Client: The target is a damage-control phosphatase ARMT1-like metal-binding domain-containing protein from Erysipelotrichales, possibly just one domain of it.

Target sequence: MSINASYHRRQIAAVLYLCDNCGEIVLDKLLILQLQKHFPHLQITVMVRGGEVLNDATMRDVRQIHLDEVCPCTSSQVPLAGCDLRHIGEDARALLASSDMIIAKGQANFESLYGCGLPIYYLLLCKCDYFCEQFRMHHLKGIFAYEKTLEISSAK

Starting minibinder sequence: MSEYEEAEEQLDELFDSLPEIKDDKEFQKEIKEYVKELFENDDVSQEEIDKIKIRIQNVAKLLKVIKEKNGIN

Structure prediction before any mutation:
Amino acid sequence: MSINASYHRRQIAAVLYLCDNCGEIVLDKLLILQLQKHFPHLQITVMVRGGEVLNDATMRDVRQIHLDEVCPCTSSQVPLAGCDLRHIGEDARALLASSDMIIAKGQANFESLYGCGLPIYYLLLCKCDYFCEQFRMHHLKGIFAYEKTLEISSAK
Amino acid sequence: MSEYEEAEEQLDELFDSLPEIKDDKEFQKEIKEYVKELFENDDVSQEEIDKIKIRIQNVAKLLKVIKEKNGIN
């Protein structure tokens, strides 16, 4: 065991990648491969839903695109959207708690995790309801936000 | 110009604007092949292309964050 392991806790080594819907999982795989290419020391684990819910990714989707051949893949252990720490399985919760970085895709993961204080980077698309109502269009905004610096009161 | 070729021009413009990605031609090719396959299998809207571009921008930001945190500069 390296004595220096505790002094490197601030460096990112254990990364948990929380998928959202199955339509994005091929791009998720490309990103994961790119992260491994740039940072071969990372230990990346993928987490999907623990059962069928809406169009969210599951282990079935992981196996279909062979993502499990790239990195370890696991589930939230529950068939619920999002990743609510009060409802996911014990192993899933422990994995979130022990990760150096959590990449959380999509609105449901954001809504269920926001405020929890873990080292989460939220990657999501947000529609602007104001313009959607007035122009019959979807206005897409890309959001890249870090949980520990996020102080927006509108999240209520 | 085909619908894919229009999307490819948008992707190339995006890649050139992202320092973390502009020199990674292999990654750019993989993204282009993914998008080309979408056009071969379905009608692809500009909204779907915009979503892909936003995801790529977020990838670039993520690469930068990890590099900075791990001191790879």

Consultant: Every structure and every effect on binding discussed here is a computed prediction, not a measurement.

Client: The first candidate is E47L, in the binder's third helix, where the glutamate lies against target L140. What happens?

Consultant: The complex is predicted to be about as stable as before, so the starting design stays. Leucine keeps target L140 and adds H138, but a more hydrophobic side chain here apparently brings little.

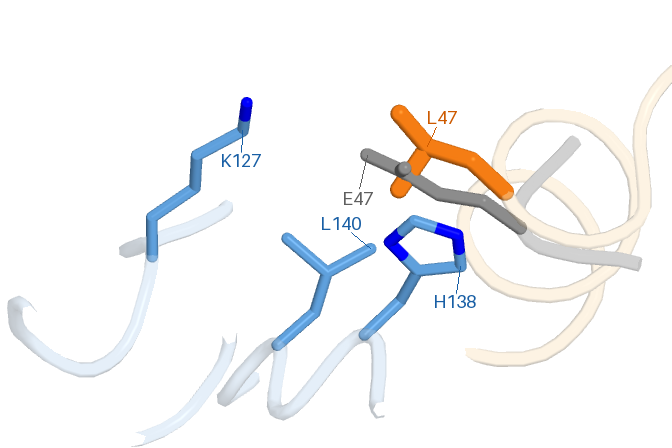
Binder E47L near target K127, H138 and L140, with the old side chain gray, the new one orange and target residues blue. In every panel, a dashed line is a polar contact in that particular model; a bond that most other predictions lack is treated as absent in the text.

Client: What about L62I? That binder leucine, further along the same helix, rests on target I103 and F144.

Consultant: Predicted stability hardly moves, and L62 stays. Isoleucine holds both partners and also reaches target L35. This hydrophobic patch seems to accept either shape.

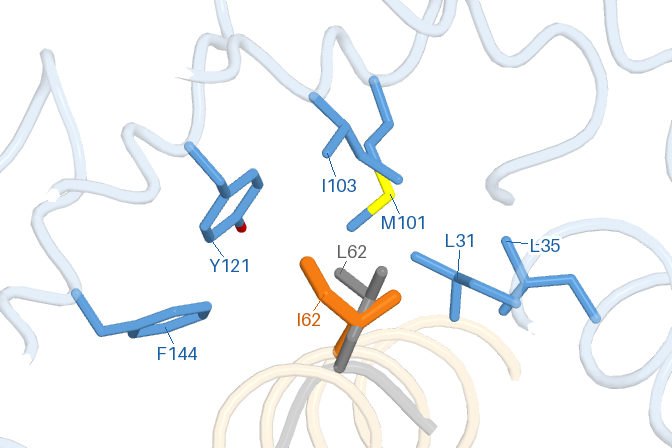
Binder L62I among target L31, L35, M101, I103, Y121 and F144.

Client: E20N changes a binder loop residue that only grazes target H38.

Consultant: It is predicted to leave stability unchanged and is not kept. The asparagine has no consistent target partner, and the glutamate probably had little to lose.

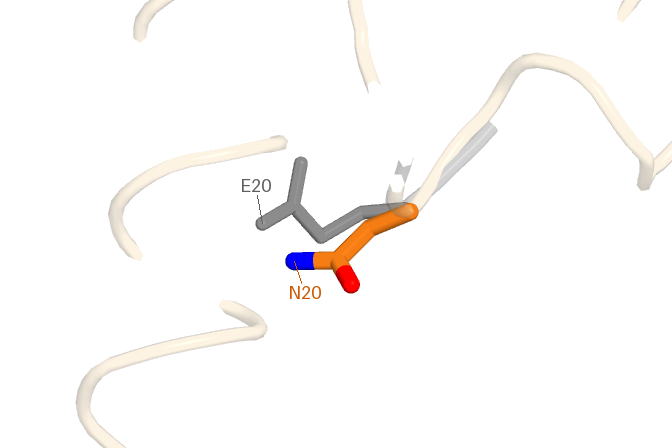
Binder E20N, with no target residue close enough to be drawn.

Client: Suppose E26D and Y34R go together in the binder's second helix. E26 forms a salt bridge with target K37, and Y34 covers target V26, L27 and L30.

Consultant: The pair is predicted to destabilize the complex and is dropped. The aspartate only brushes target K37, while the arginine retains just V26. A weakened charge pair could contribute, as could trading an aromatic ring for a charged chain beside hydrophobic residues.

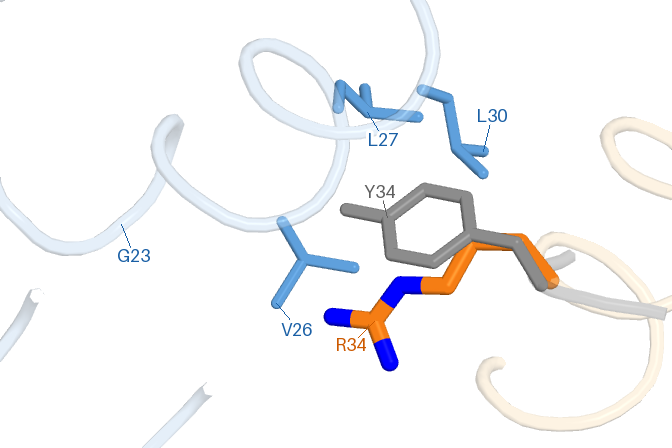
Binder Y34R beside target G23, V26, L27 and L30.

Client: In the third helix, binder K61 touches target F144, and binder V65 touches target Y121 and F144. How do K61E and V65T fare?

Consultant: Together they have a neutral predicted effect, so neither is adopted. The glutamate still meets target F144, and the threonine keeps only Y121. Binder 61 may touch the ring through its carbon stem, which would explain why reversing its charge is tolerated.

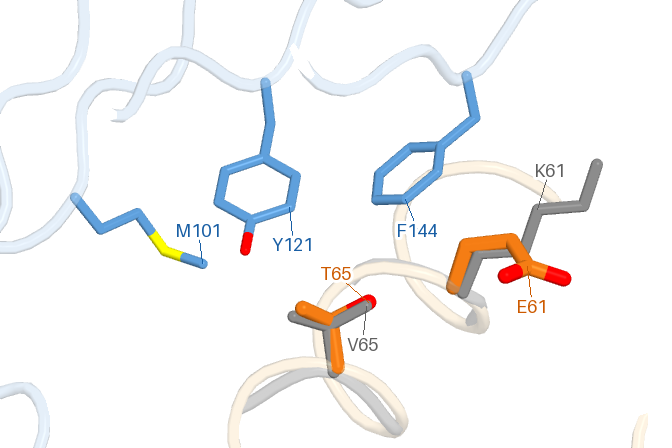
Binder K61E and V65T with target M101, Y121 and F144.

Client: And F27M? This phenylalanine in the binder's second helix sits against target L30 and Q34.

Consultant: No real change in stability is predicted, and F27 remains. Methionine keeps target Q34 but loses L30, which binder E30 now touches. An aromatic ring does not appear essential here.

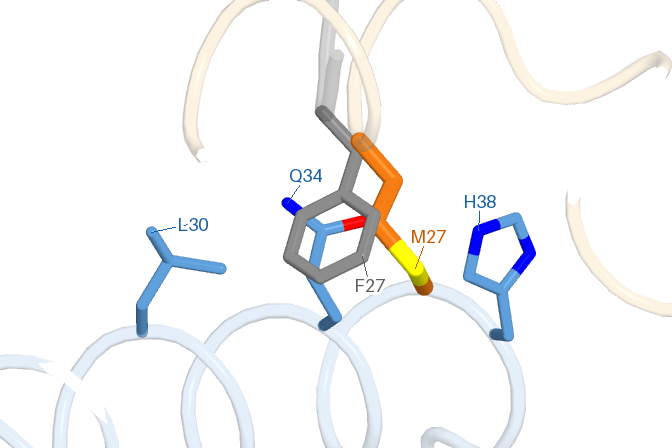
Binder F27M near target L30, Q34 and H38.

Client: Another candidate combines L62E and I66L in the third helix. Binder L62 contacts target I103 and F144, and binder I66 contacts target F39, L42 and M101.

Consultant: The predicted stability is about level, and the pair is set aside. The binder shifts its position, however: the glutamate meets target L123 and F144, the leucine moves to target L31, L35 and I103, and binder D24 loses its bonds to target Q34 and K37. This therefore does not show that a charge suits the original hydrophobic site.

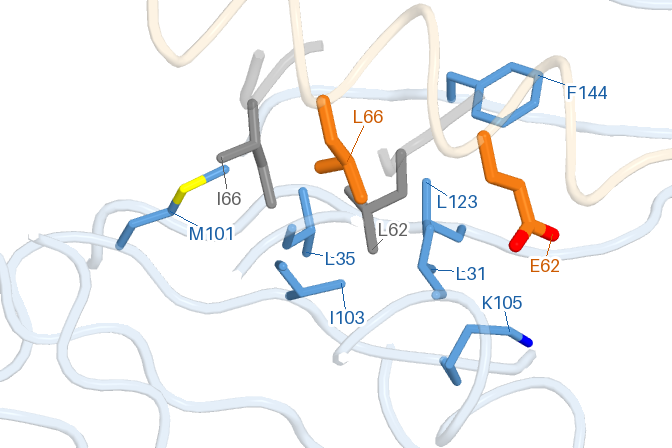
Binder L62E and I66L, with the old binder laid onto the new pose, among target L31, L35, M101, I103, K105, L123 and F144.

Client: Back at binder E47, which leans on target L140, what does E47M do?

Consultant: It is predicted neither to stabilize nor to destabilize the complex, so E47 stays. Methionine touches target H138 instead of L140. As with leucine, a greasier side chain seems to offer no advantage.

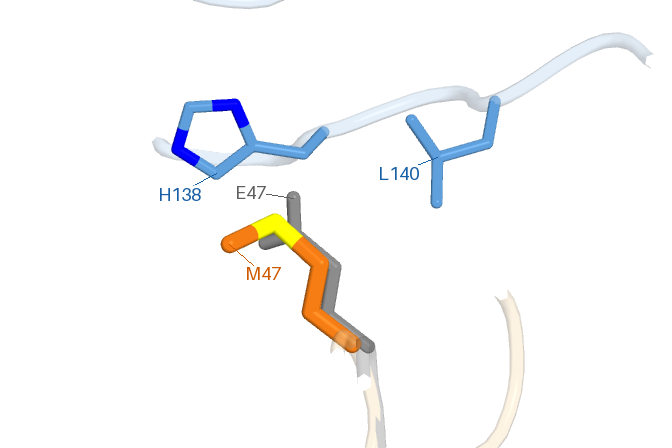
Binder E47M next to target H138 and L140.

Client: What if E26D comes alone, shortening the binder side chain that pairs with target K37?

Consultant: The prediction is essentially unchanged, and the substitution is left out. Aspartate preserves the salt bridge, so either acid appears to serve. That points to Y34R, alone or in combination, as the likelier cause of the earlier destabilization.

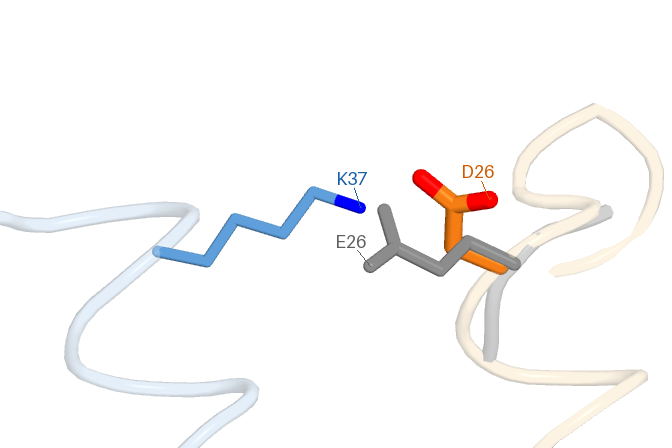
Binder E26D with target K37.

Client: Take N58S with K61T. In the binder's third helix, N58 lies on target L123 and F144, and K61 also meets F144.

Consultant: Modelled stability stays about the same, and neither is carried forward. Serine keeps only target L123, while threonine still touches F144. The asparagine's contact with that ring seems dispensable.

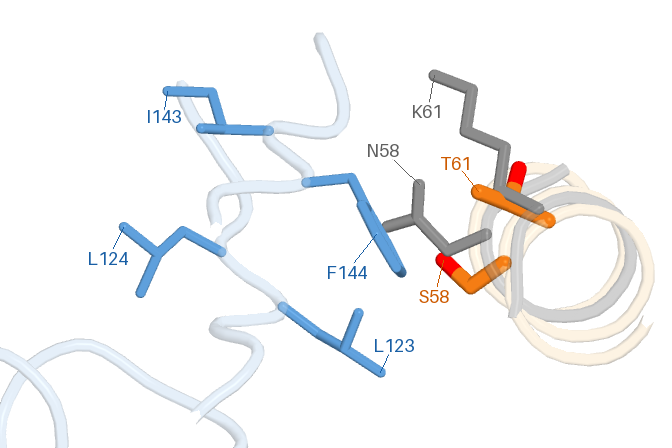
Binder N58S and K61T beside target L123, L124, I143 and F144.

Client: And N58Q, at that same binder position against target L123 and F144?

Consultant: This is predicted to stabilize the complex, and it becomes the best design so far. Glutamine stays on target L123 and hydrogen-bonds to the backbone of target L124 and I143, both in strands. Its extra methylene probably lets the amide reach those backbone groups together. Nearby, binder E47 gains a salt bridge with target K127, though that also appears in neutral candidates.

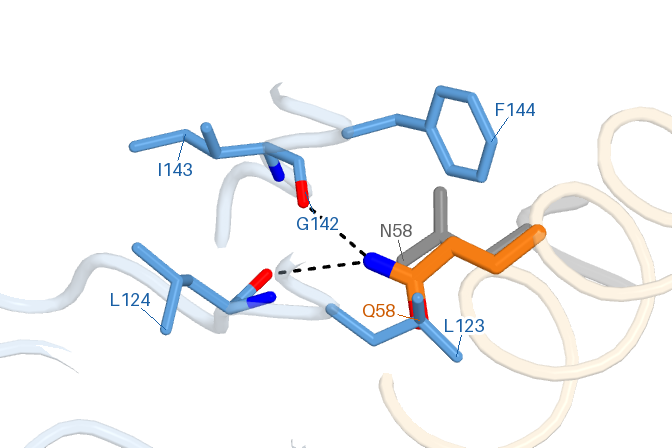
Binder N58Q with target L123, L124, G142, I143 and F144.

Client: On that background come K51A and L63M, both in the third helix. Binder K51 lies along target L125 and L140, and binder L63 touches target L35, H38 and F39.

Consultant: The pair is predicted to stabilize the complex further, so the best design so far now carries N58Q, K51A and L63M. Alanine hardly reaches target L125 and L140, and methionine keeps H38 and F39. Elsewhere, binder D24 gains a hydrogen bond to target H38, binder F27 meets target L31, and binder L62 meets target L123. A smaller residue and a more flexible one may let the helices settle better, but neither substitution can be credited separately.

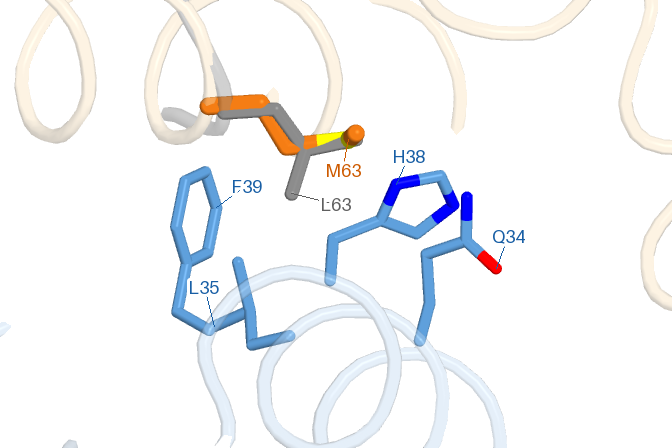
Binder L63M near target Q34, L35, H38 and F39.

Client: What of R55Q, in the same helix? The binder's arginine forms a salt bridge with target E24, hydrogen-bonds to the L123 backbone, and touches L27, L125 and the like-charged K105.

Consultant: The complex is predicted to be similarly stable, and R55 is retained. Glutamine keeps target L27 and hydrogen-bonds to K105. Replacing a likely repulsion with a hydrogen bond may offset the lost interactions.

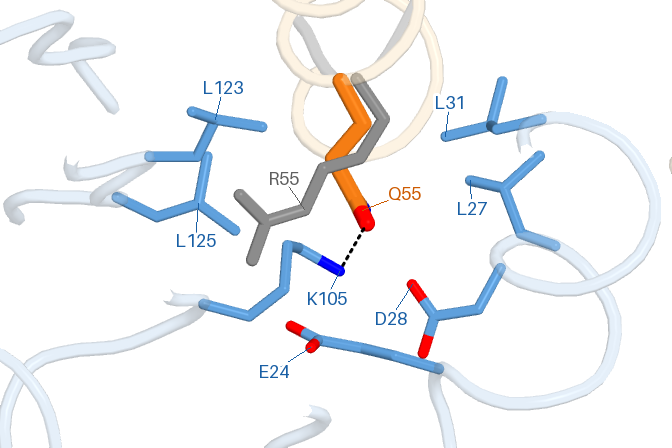
Binder R55Q among target E24, L27, D28, L31, K105, L123 and L125.

Client: Consider Q58V with V65L. Binder Q58 bonds to the backbone of target L124 and I143 and touches L123 and F144, while binder V65 contacts target M101, Y121 and F144.

Consultant: Destabilization is predicted, so both are discarded. Valine still touches target L123 and F144, but its side chain cannot form hydrogen bonds. The leucine loses target F144, and binder R55 loses its bond to the target L123 backbone. The missing backbone bonds are a plausible cause, although V65L may contribute.

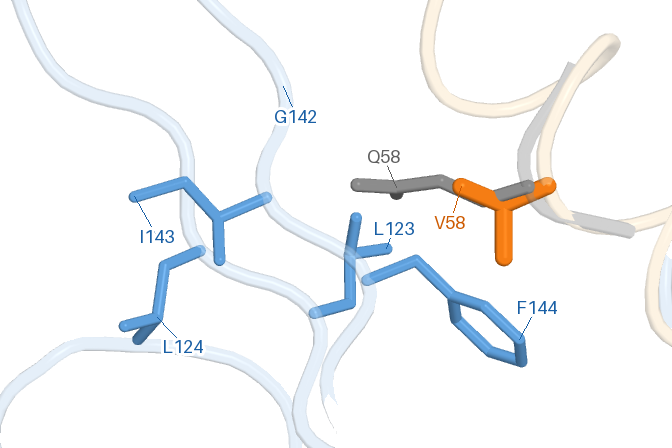
Binder Q58V with target L123, L124, G142, I143 and F144.

Client: How about Y34M with R55L? Binder Y34 covers target V26, L27 and L30, and binder R55 has its polar links to target E24 and the L123 backbone.

Consultant: These are predicted to destabilize the complex and are not kept. Methionine retains the tyrosine's partners. Leucine contacts target L27, L31, K105 and L123 but, unlike arginine or glutamine, offers no polar group beside E24 and K105. That may be the cost, though the pairing leaves it uncertain.

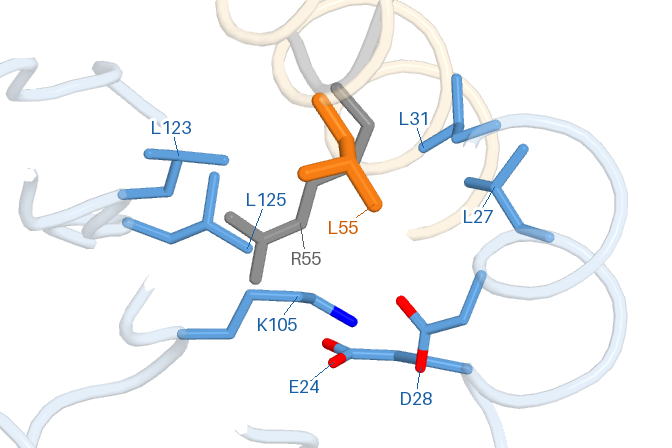
Binder R55L among target E24, L27, D28, L31, K105, L123 and L125.

Client: I31K alters a residue in the binder's second helix that makes only glancing contact with target L27 and L30.

Consultant: It is predicted to destabilize the complex severely, so I31 stays. Lysine just skims target L30, while binder D24 loses its hydrogen bonds to target Q34 and H38, and binder F27 leaves target L31. The direct contacts do not explain so large an effect. Perhaps isoleucine supports the packing of the binder's own helices, which a charge would disturb.

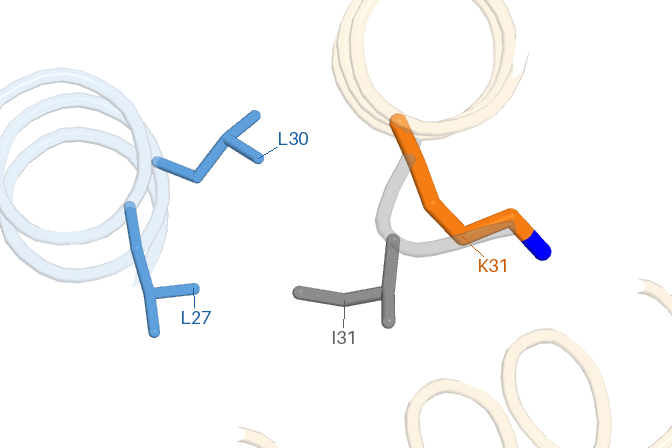
Binder I31K beside target L27 and L30.

Client: What happens with E47Y and Q58K? Binder E47 now pairs with target K127, and binder Q58 bonds to the backbone of target L124 and I143.

Consultant: The candidate is predicted to destabilize the complex, and the best design so far stands. Tyrosine rests on target L140 without the salt bridge. Lysine lies along target L123, G142, I143 and F144 without the backbone bonds. Since binder 47 tolerated other changes earlier, I suspect the loss of glutamine, though it is not isolated here.

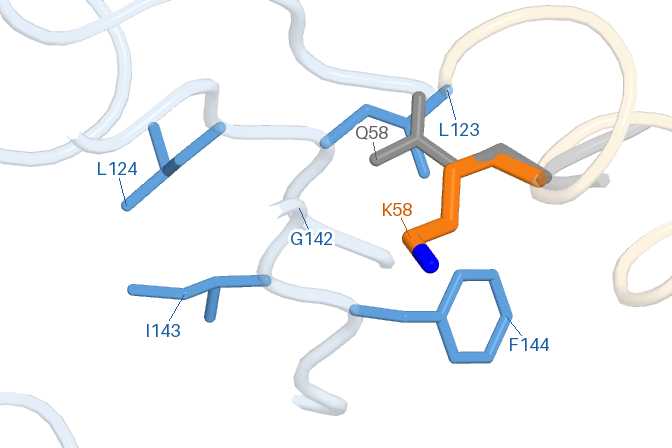
Binder Q58K with target L123, L124, G142, I143 and F144.

Client: And I66L by itself, where the binder's isoleucine nestles against target F39, L42 and M101?

Consultant: Predicted stability holds steady, and I66 is kept. Leucine maintains those partners and adds target I12, while binder L62 and V65 lose touch with target M101. The gains and losses may cancel.

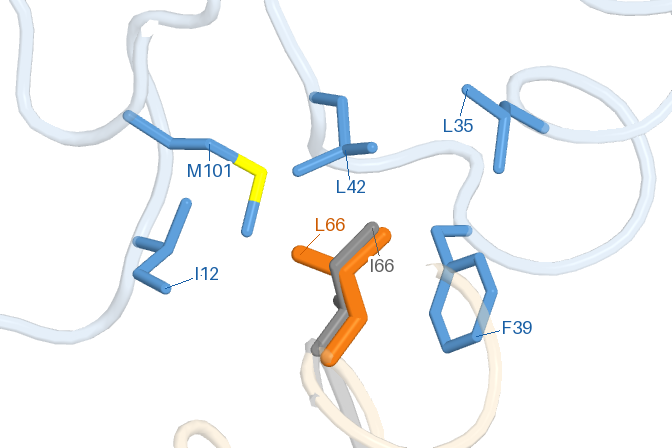
Binder I66L among target I12, L35, F39, L42 and M101.

Client: Then there is Y34H with L62V. Binder Y34 lies over target V26, L27 and L30, and binder L62 now contacts target M101, I103, Y121, L123 and F144.

Consultant: The predicted effect is neutral, and neither is adopted. Histidine keeps target V26 and L30. Valine gives up target Y121 and L123 but picks up L35. Both sites appear to tolerate a smaller side chain that preserves much of the packing.

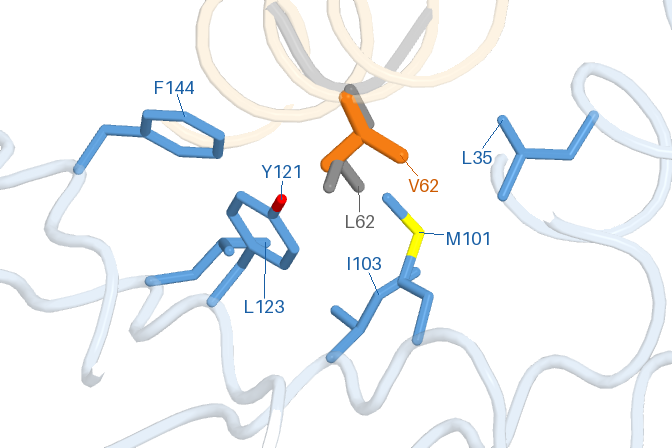
Binder L62V among target L35, M101, I103, Y121, L123 and F144.

Client: Which design comes out best overall?

Consultant: The one carrying K51A, N58Q and L63M. It is predicted to form a far more stable complex than the starting design, and its interface is modelled with confidence.

Final sequence: MSEYEEAEEQLDELFDSLPEIKDDKEFQKEIKEYVKELFENDDVSQEEIDAIKIRIQQVAKLMKVIKEKNGIN

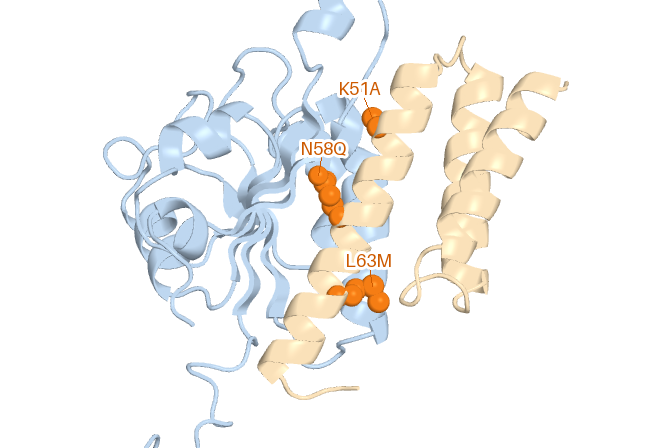
The whole final complex, with the target pale blue, the binder pale orange and the side chains that differ from the start as orange spheres.

Client: So what does this target want from a binder?

Consultant: The predictions favor a helix that combines hydrophobic packing with hydrogen bonds to the target's strands. The clearest preference is glutamine at binder 58, reaching the backbone of target L124 and I143. Binder V59, L62, M63, V65 and I66 cover the hydrophobic surface that includes target L31, L35, F39, M101, I103 and F144, with some freedom of shape at 62 and 66. Alanine at binder 51 and methionine at 63 are favored as a pair.

At binder 55, arginine or glutamine suits the charged surroundings of target E24 and K105. Binder 26 takes either acid opposite target K37, and binder 34 accepts tyrosine or histidine over target V26 and L30. Binder 20, 47 and 61 look permissive.

Above all, the predictions argue against lysine in place of binder I31, however little that residue touches the target. Less certainly, because each came with another substitution, they disfavor arginine at binder 34, leucine at 55, and valine or lysine at 58.